Fitting a helical minibinder to Cas2

The binding site on Cas2, a bacterial CRISPR-associated endoribonuclease, is chemically mixed. Its strands, helices and loops place nonpolar side chains close to charged ones and to the polar groups of the backbone. Covering nonpolar surface is generally favourable, but taking water away from a polar group carries a cost, and a binder has to balance the two with a single face.

The binder here is a helical protein of 93 residues, followed through a ranked series of variants. Each round mutates the working design, meaning the best variant so far, and is judged against it. All structures and outcomes come from computation, not from experiment.

Target sequence: MRVFVFFDLPIDTAAQRKEYRLFRKYLVKEGYLMLQESVYAKLVVNDAQAGAAINRLRQHRPPSGLVQVLKVTEKQFATMEFITGARQSHDELDTLEGFVVL

Starting binder sequence: SEEEARKEFLKYVKDNEHHLDGEGKEILKGIEKARLETEDKSAKRLYAILARLLVNVVRQVRKDGDDELLPYLYKQIRIMKAYIKEQALKRAQ

This is the structural model for those sequences.
Amino acid sequence: MRVFVFFDLPIDTAAQRKEYRLFRKYLVKEGYLMLQESVYAKLVVNDAQAGAAINRLRQHRPPSGLVQVLKVTEKQFATMEFITGARQSHDELDTLEGFVVL
Amino acid sequence: SEEEARKEFLKYVKDNEHHLDGEGKEILKGIEKARLETEDKSAKRLYAILARLLVNVVRQVRKDGDDELLPYLYKQIRIMKAYIKEQALKRAQ
Repeated sequence: MRVFVFFDLPIDTAAQRKEYRLFRKYLVKEGYLMLQESVYAKLVVNDAQAGAAINRLRQHRPPSGLVQVLKVTEKQFATMEFITGARQSHDELDTLEGFVVL
Repeated sequence: SEEEARKEFLKYVKDNEHHLDGEGKEILKGIEKARLETEDKSAKRLYAILARLLVNVVRQVRKDGDDELLPYLYKQIRIMKAYIKEQALKRAQ
């Protein structure tokens, strides 16, 4: 099971950019890995761990912007389809370049 | 083809592994060994994803100067590697 976090935080001011960096660092320290820009996922073993992770996220929410969470099964994650973002010669591989480009 | 796709995967990893320190390189080597040894197609696919994830995340951390995050990233990569193996073993039962 994975907890996905999607965010769209404002970055127009220096303070907003600082909050953006702090939130990214928080996610990494909490065990999330970046799949792609503004999309992070954490491996959890059951609904109790998912709930605990989401509760801590609520306590660490950024002051503004959009933050969304979604739980998915490990099978759903493993079968993720890449519609674009693969090189032609990579059509048979799930490329991670779209997941972790930053 | 699957063989061509694997060659391009290995090239991507090889082209980016220089961003890894000694610990990162040992983790990558272990992932590649596990990918080659498993007969489970889902596990092979997940190990490939994990290897690319490792090199890309470390590259981004070093680019941003956030090296303090490396221990956290390595810990999570190891956890994911162990989970891939556990799930493959359950499917084989």

The starting binder has no reliably predicted position on Cas2, so no contacts can be assigned to it.

Round 1. F9→Y/L69→M in the binder is expected to lower affinity for Cas2. The pair adds a hydroxyl to an aromatic ring in helix 1 and replaces a branched side chain in helix 4 with a more flexible one. Neither form is placed reliably on the target, so the loss cannot be traced to a contact or to one mutation. Both are dropped.

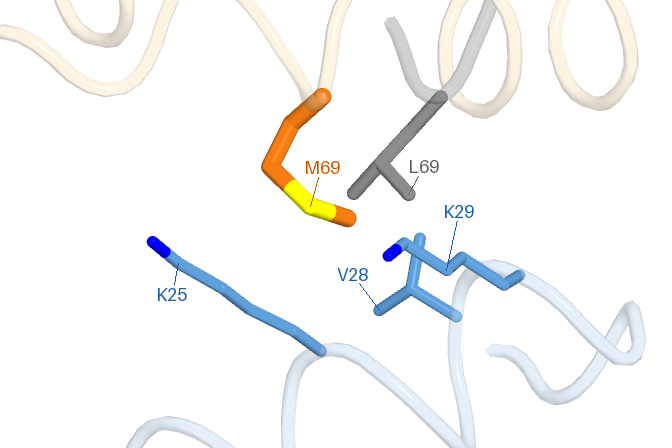
Binder mutation L69→M with Cas2 K25, V28 and K29, showing the old side chain in gray, the new one in orange and the target residues in blue. Only one of the repeated predictions is pictured each time, with dashes for its possible hydrogen bonds; the discussion ignores those that don't recur across predictions.

Round 2. Against Cas2, the Y12→K/D66→Q form is predicted to perform worse than the working design. Helix 1 gains a positive charge and a loop loses a negative one. A more positive binder might suit the target's basic residues poorly, but the binding geometry is too uncertain to support that idea. The starting sequence stays.

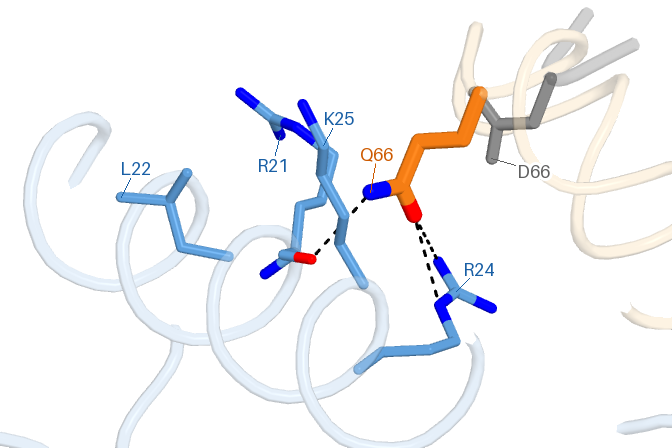
The binder's D66→Q mutation, shown with target R21, L22, R24 and K25.

Round 3. Under the R52→K variant, interaction with Cas2 is predicted to be essentially unaffected. Lysine keeps the positive charge at this helix 3 position while replacing the guanidinium group with an amine. The binder's placement remains unresolved, and arginine is retained.

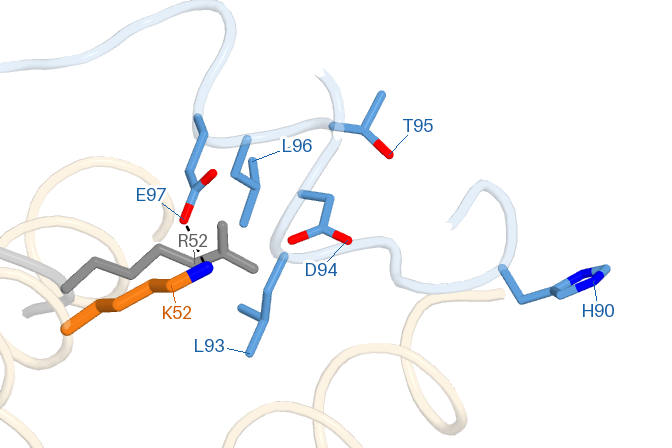
R52→K in the binder, with Cas2 residues including H90, D94 and E97.

Round 4. When I79→L is modelled, the complex is about as stable as before. The two side chains are hydrophobic isomers, so the chemistry of helix 4 changes little. No dependable binding mode emerges, and the mutation is not kept.

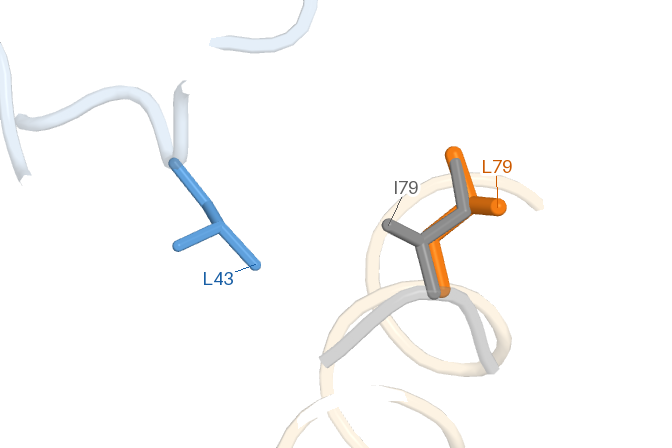
Binder I79→L, drawn with L43 of the target.

Round 5. S1→D/Q76→R is expected to reduce the binder's affinity for Cas2. It puts an acid at the amino terminus and a long, positively charged side chain in helix 4. With no trustworthy model of either complex, the cause is unknown, and the pair is set aside.

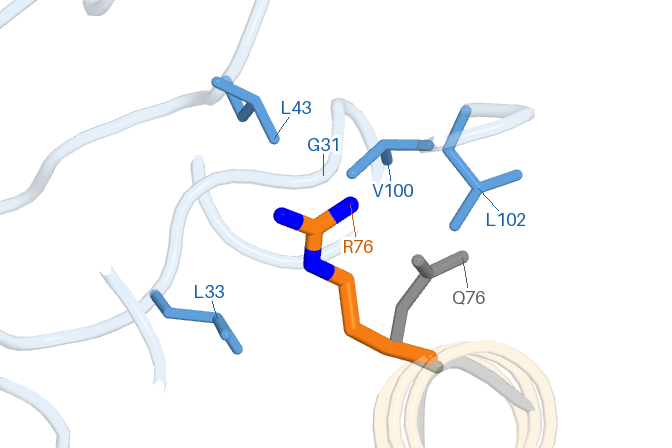
Binder Q76→R with target residues including G31, L33 and L43, the old binder overlaid on the new pose.

Round 6. The R52→T/D66→Q form is computed to fare worse against Cas2 than the working design. Both positions lose their charge, and helix 3 receives a β-branched residue, a type that helices tend to disfavour. D66→Q also belongs to the losing pair of round 2, which casts suspicion on it without isolating it. The interface is still undefined, and neither mutation is adopted.

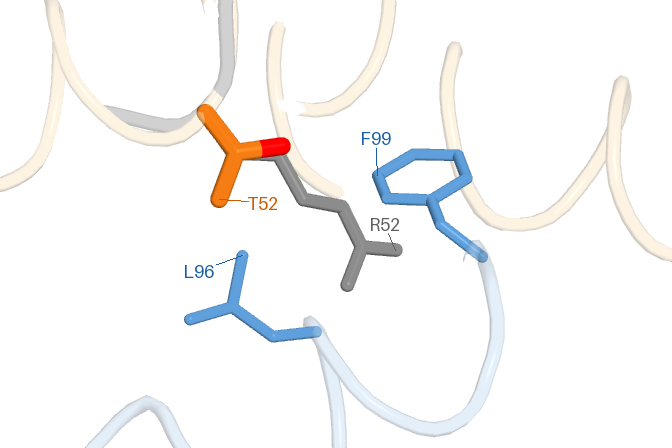
Binder R52→T with Cas2 L96 and F99, the earlier binder superimposed on the new pose.

Round 7. With Y12→A, the predicted interaction with Cas2 is about the same. Removing a large aromatic group from helix 1 has little apparent cost, although this says little about recognition while the binder lacks a settled position. Tyrosine stays.

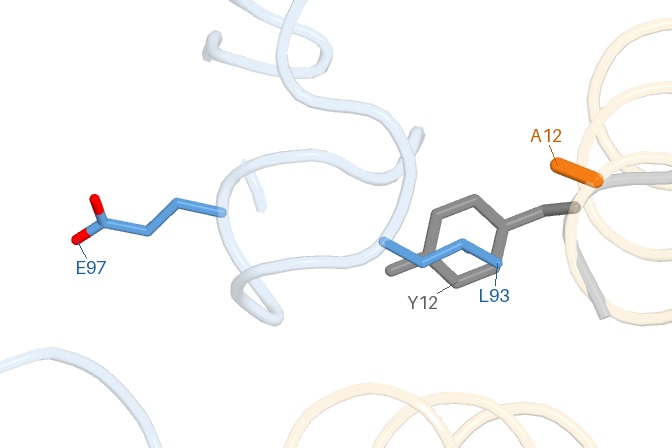
The binder's Y12→A mutation, with target L93 and E97.

Round 8. When E68→W is modelled, the complex is destabilized. Helix 4 exchanges a carboxylate for a bulky indole, so either the lost charge or the added volume could be responsible. There are no reliable contacts to decide between them, and glutamate is kept.

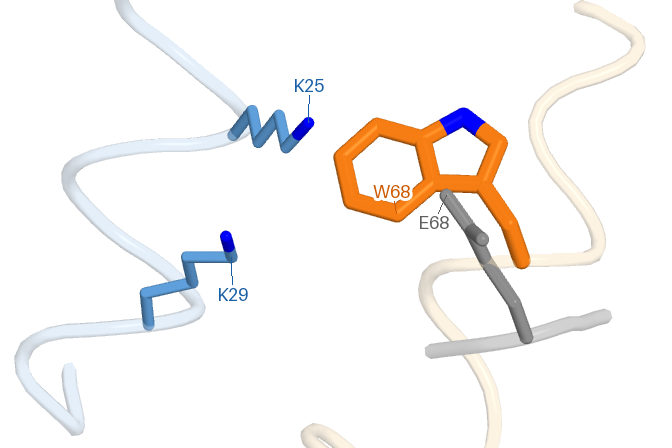
E68→W in the binder, with K25 and K29 of Cas2.

Round 9. E2→V in the binder is expected to leave affinity for Cas2 intact. Replacing an acid with a small hydrophobic residue at the start of helix 1 does nothing to settle how the proteins meet. The working design is unchanged.

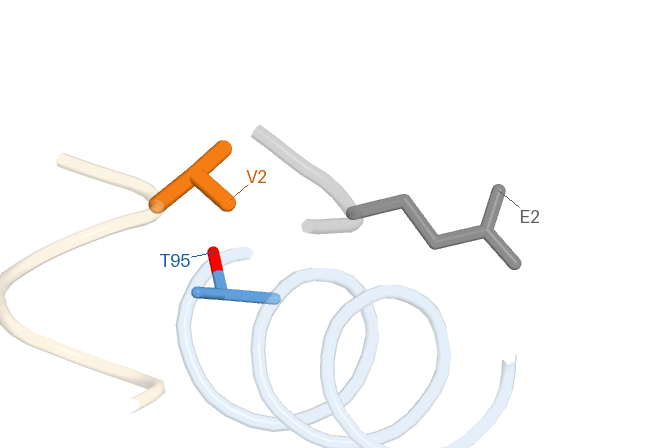
Binder E2→V and target T95, with the old binder laid over the new pose.

Round 10. Against Cas2, the L53→I/Q76→M form is predicted to do worse than the working design. One mutation moves a side-chain branch closer to the backbone of helix 3, and the other replaces an amide in helix 4 with a thioether. The uncertain models explain neither contribution, and both mutations are discarded.

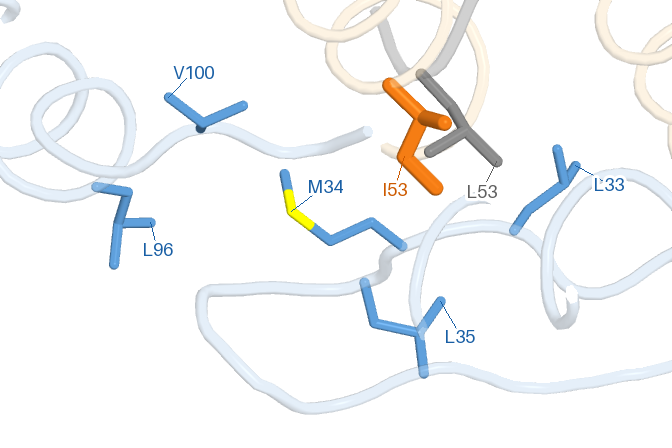
Binder L53→I, with Cas2 residues including L33, M34 and L35.

Round 11. Under the Q60→F variant, interaction with Cas2 is expected to be disfavoured. Phenylalanine adds hydrophobic surface to helix 3 but gives up the flexibility and hydrogen bonding of glutamine. The binder still has no dependable orientation, so the reason remains open. The starting sequence continues as the working design.

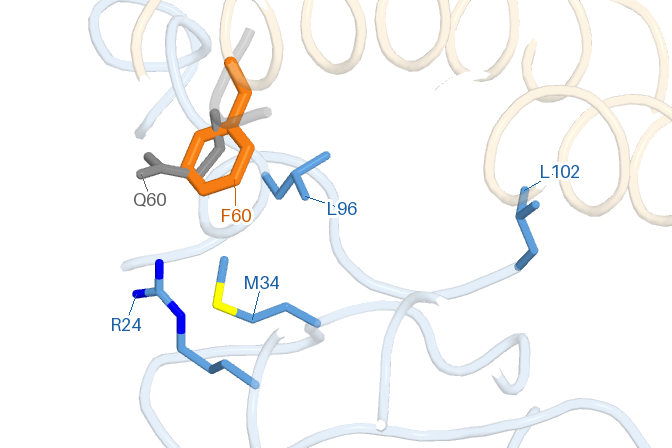
The binder's Q60→F mutation, with target R24, M34, L96 and L102.

Round 12. When V57→S is modelled, the complex is greatly stabilized. The binder now takes up a well-defined position, in which S57 on helix 3 hydrogen bonds to the backbone of M34 in a Cas2 strand. Valine's side chain cannot make that bond, and its methyl groups may hinder a close approach. A plausible reading is that the small hydroxyl lets the helix lie against the strand while giving a backbone polar group a partner. V57→S is carried forward.

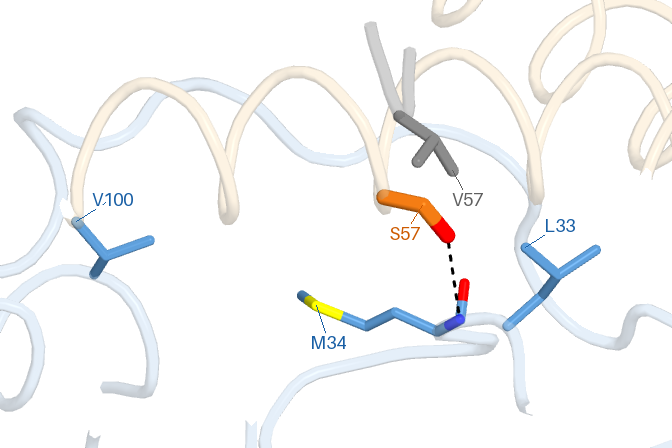
V57→S in the binder, with Cas2 L33, M34 and V100.

Round 13. R59→K is expected to leave the binder's affinity about where it is. Arginine at this helix 3 position lies near the target's R87, and so does lysine, although the binder shifts on the surface. The exchange leaves two positive charges close together, which may be why it makes so little difference. R59 remains.

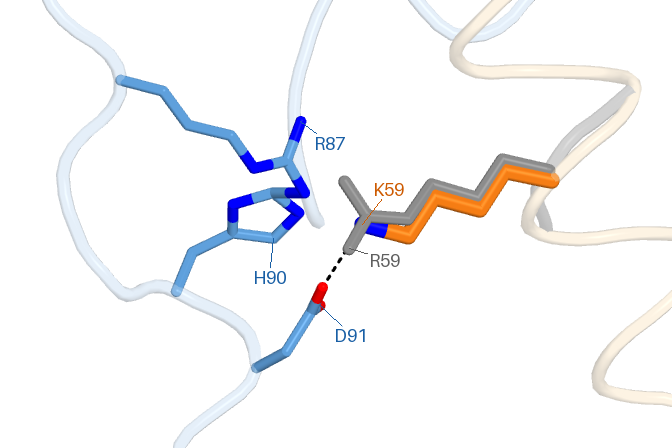
Binder R59→K, shown with target R87, H90 and D91.

Round 14. Against Cas2, the S42→M/I77→V form is predicted to perform better than the working design. In helix 3, serine only grazes the target's A78, whereas methionine lies against E74, K75 and A78 of that Cas2 helix. In helix 4, valine keeps the contact that isoleucine makes with target L33. The binder also repositions, bringing its I49 onto target A78 and its Y83 onto target V45. Methionine's reach is an attractive explanation, since even glutamate and lysine offer nonpolar stems for packing, but neither mutation is tested alone and the gain belongs to the pair. Both enter the working design.

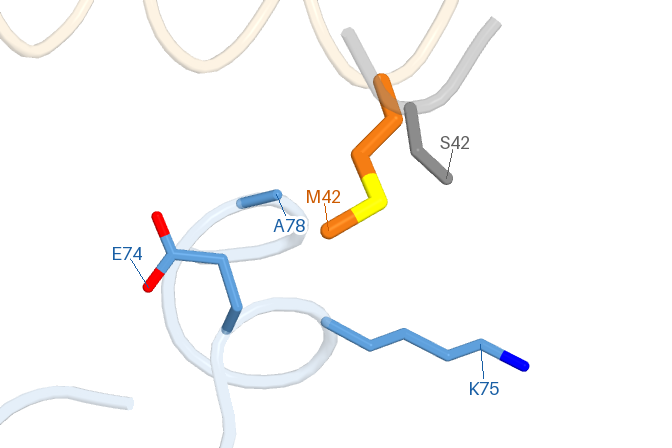
The binder's S42→M mutation, with E74, K75 and A78 of Cas2.

Round 15. Under the L69→Y/L73→F variant, interaction with Cas2 is predicted to be strongly disfavoured. Tyrosine meets the same target residues as L69, namely K25, V28 and K29, while phenylalanine keeps target L33 and adds V28. The binder moves, so that its V61 leaves V28 and its E68 loses a salt bridge to K25. In exchange, binder D66 pairs with K25 and binder Y72 reaches K29. The two rings probably make helix 4 too bulky to seat well, though their shares of the loss cannot be separated. Both leucines stay.

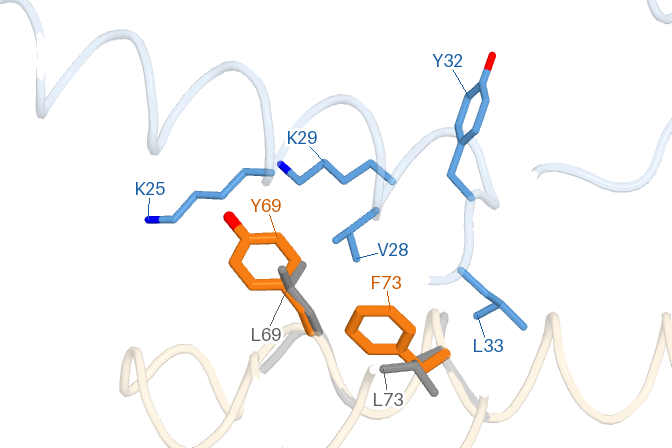
Binder L69→Y/L73→F, with target K25, V28, K29, Y32 and L33.

Round 16. Modelling L53→V gives a less stable complex. Both side chains reach from helix 3 to L33 and L35 on the Cas2 strand, so the contact partners alone do not explain the result. Valine is shorter and less suited to a helix, and the accompanying shift of the binder may reflect a poorer fit. Leucine is retained.

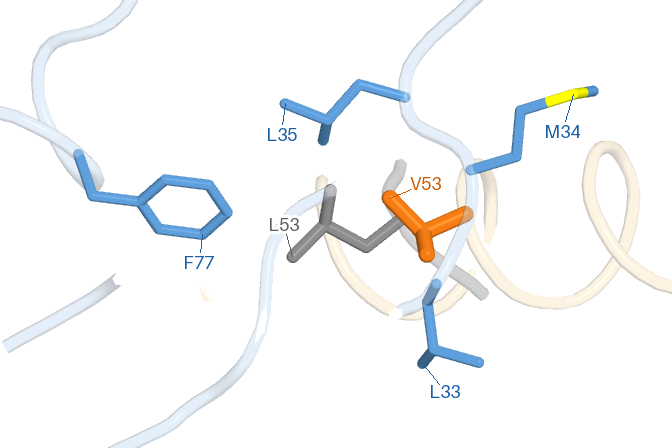
L53→V in the binder, with Cas2 L33, M34, L35 and F77.

Round 17. M80→D in the binder is expected to raise affinity for Cas2 by a large margin. Methionine at this helix 4 position rests on target L33 and L43. Aspartate gives up L33, keeps L43 and forms a salt bridge with the target's R2. As the binder adjusts, its R45 gains contact with target T79 and its Y72 with target K29. The likely lesson is that a position with hydrophobic neighbours can be better used to pair with a nearby charge. M80→D joins the working design.

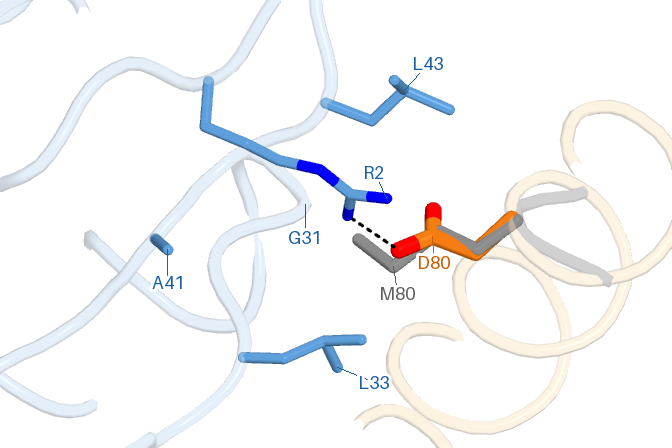
Binder M80→D, with target R2, G31, L33, A41 and L43.

Round 18. The D80→I form is computed to perform worse against Cas2 than the working design. Isoleucine still touches target L43 but cannot form the salt bridge with R2. On helix 3, binder R45 also loses its packing against target A78 and T79 and its hydrogen bond to the backbone of the target's M80. Aspartate ranks above both methionine and isoleucine, which supports the inference that charge pairing matters more here than nonpolar bulk. D80 is kept.

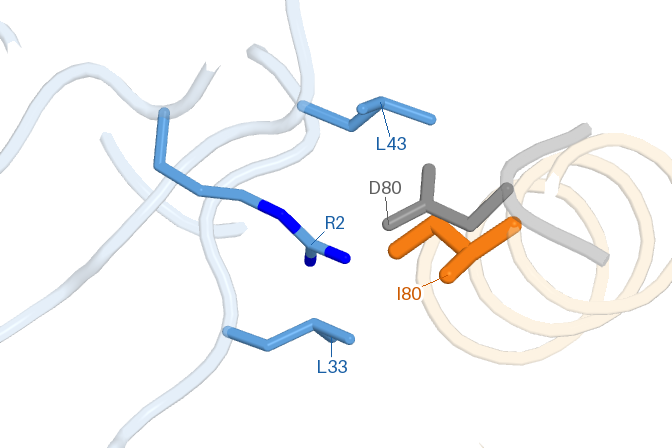
The binder's D80→I mutation, with R2, L33 and L43 of Cas2.

Round 19. Under the M42→Y variant, interaction with Cas2 is predicted to be largely unaffected. Tyrosine keeps target K75 and A78 and trades E74 for T79, while binder R52 picks up a contact with target A86. This patch appears to accept either a flexible chain or a ring across the Cas2 helix. With no clear gain, methionine stays.

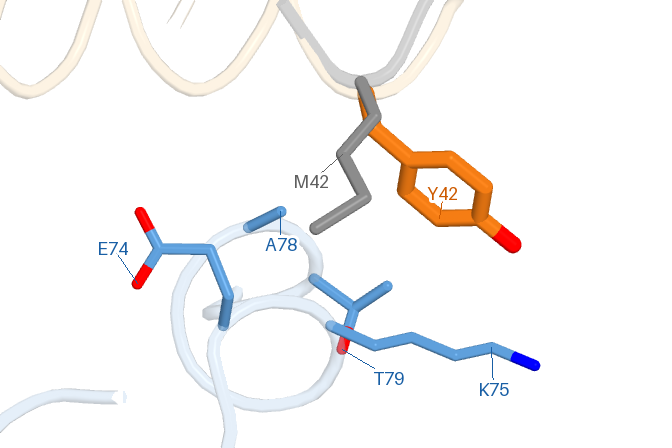
M42→Y in the binder, with target E74, K75, A78 and T79.

The best design of the series carries S42→M/V57→S/I77→V/M80→D. It ranks far above the starting binder, and its interface is predicted with confidence.

Final binder sequence: SEEEARKEFLKYVKDNEHHLDGEGKEILKGIEKARLETEDKMAKRLYAILARLLVNSVRQVRKDGDDELLPYLYKQVRIDKAYIKEQALKRAQ

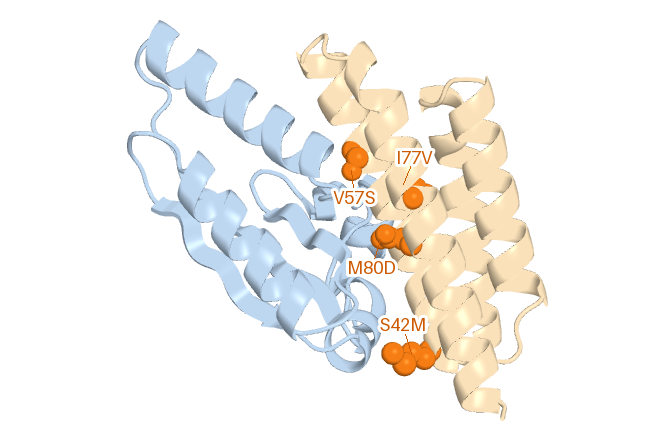
The whole final complex, with Cas2 in pale blue, the binder in pale orange and the side chains that differ from the start as orange spheres.

The predictions favour a binder that lays helices 3 and 4 over the Cas2 strand running from L33 to L35. Binder L53, L73, Q76 and V77 gather around target L33, while binder V61 and L69 cover target V28. Mid-sized aliphatic residues seem to suit this centre, with leucine preferred among the variants tried at 53, 69 and 73. The strand's backbone takes polar partners: binder S57 bonds to M34, and binder N56 to L35. Serine at 57 has direct support, since that single mutation turns an uncertain complex into a defined one.

Around the centre, the models pair binder acids with target bases. D80 with target R2 is the best supported pair, and D64, D66 and E68 meet target R24, R21 and K25 respectively. These bridges may account for the early losses involving positions 66 and 68, although those variants have no reliable geometry. Along target E74 to M80, binder M42, L46 and I49 supply packing and R45 hydrogen bonds to the backbone, while binder Y83 covers target L43, V45 and E74. Position 42 does about equally well with methionine or tyrosine.

The predictions argue against valine at binder position 53 or 57, aromatic rings at 69 and 73 together, and a hydrophobic residue in place of the acid at 80. They favour a closely fitted aliphatic centre, a small hydrogen-bonding side chain against the target's strand, and carboxylates within reach of its arginines and lysine.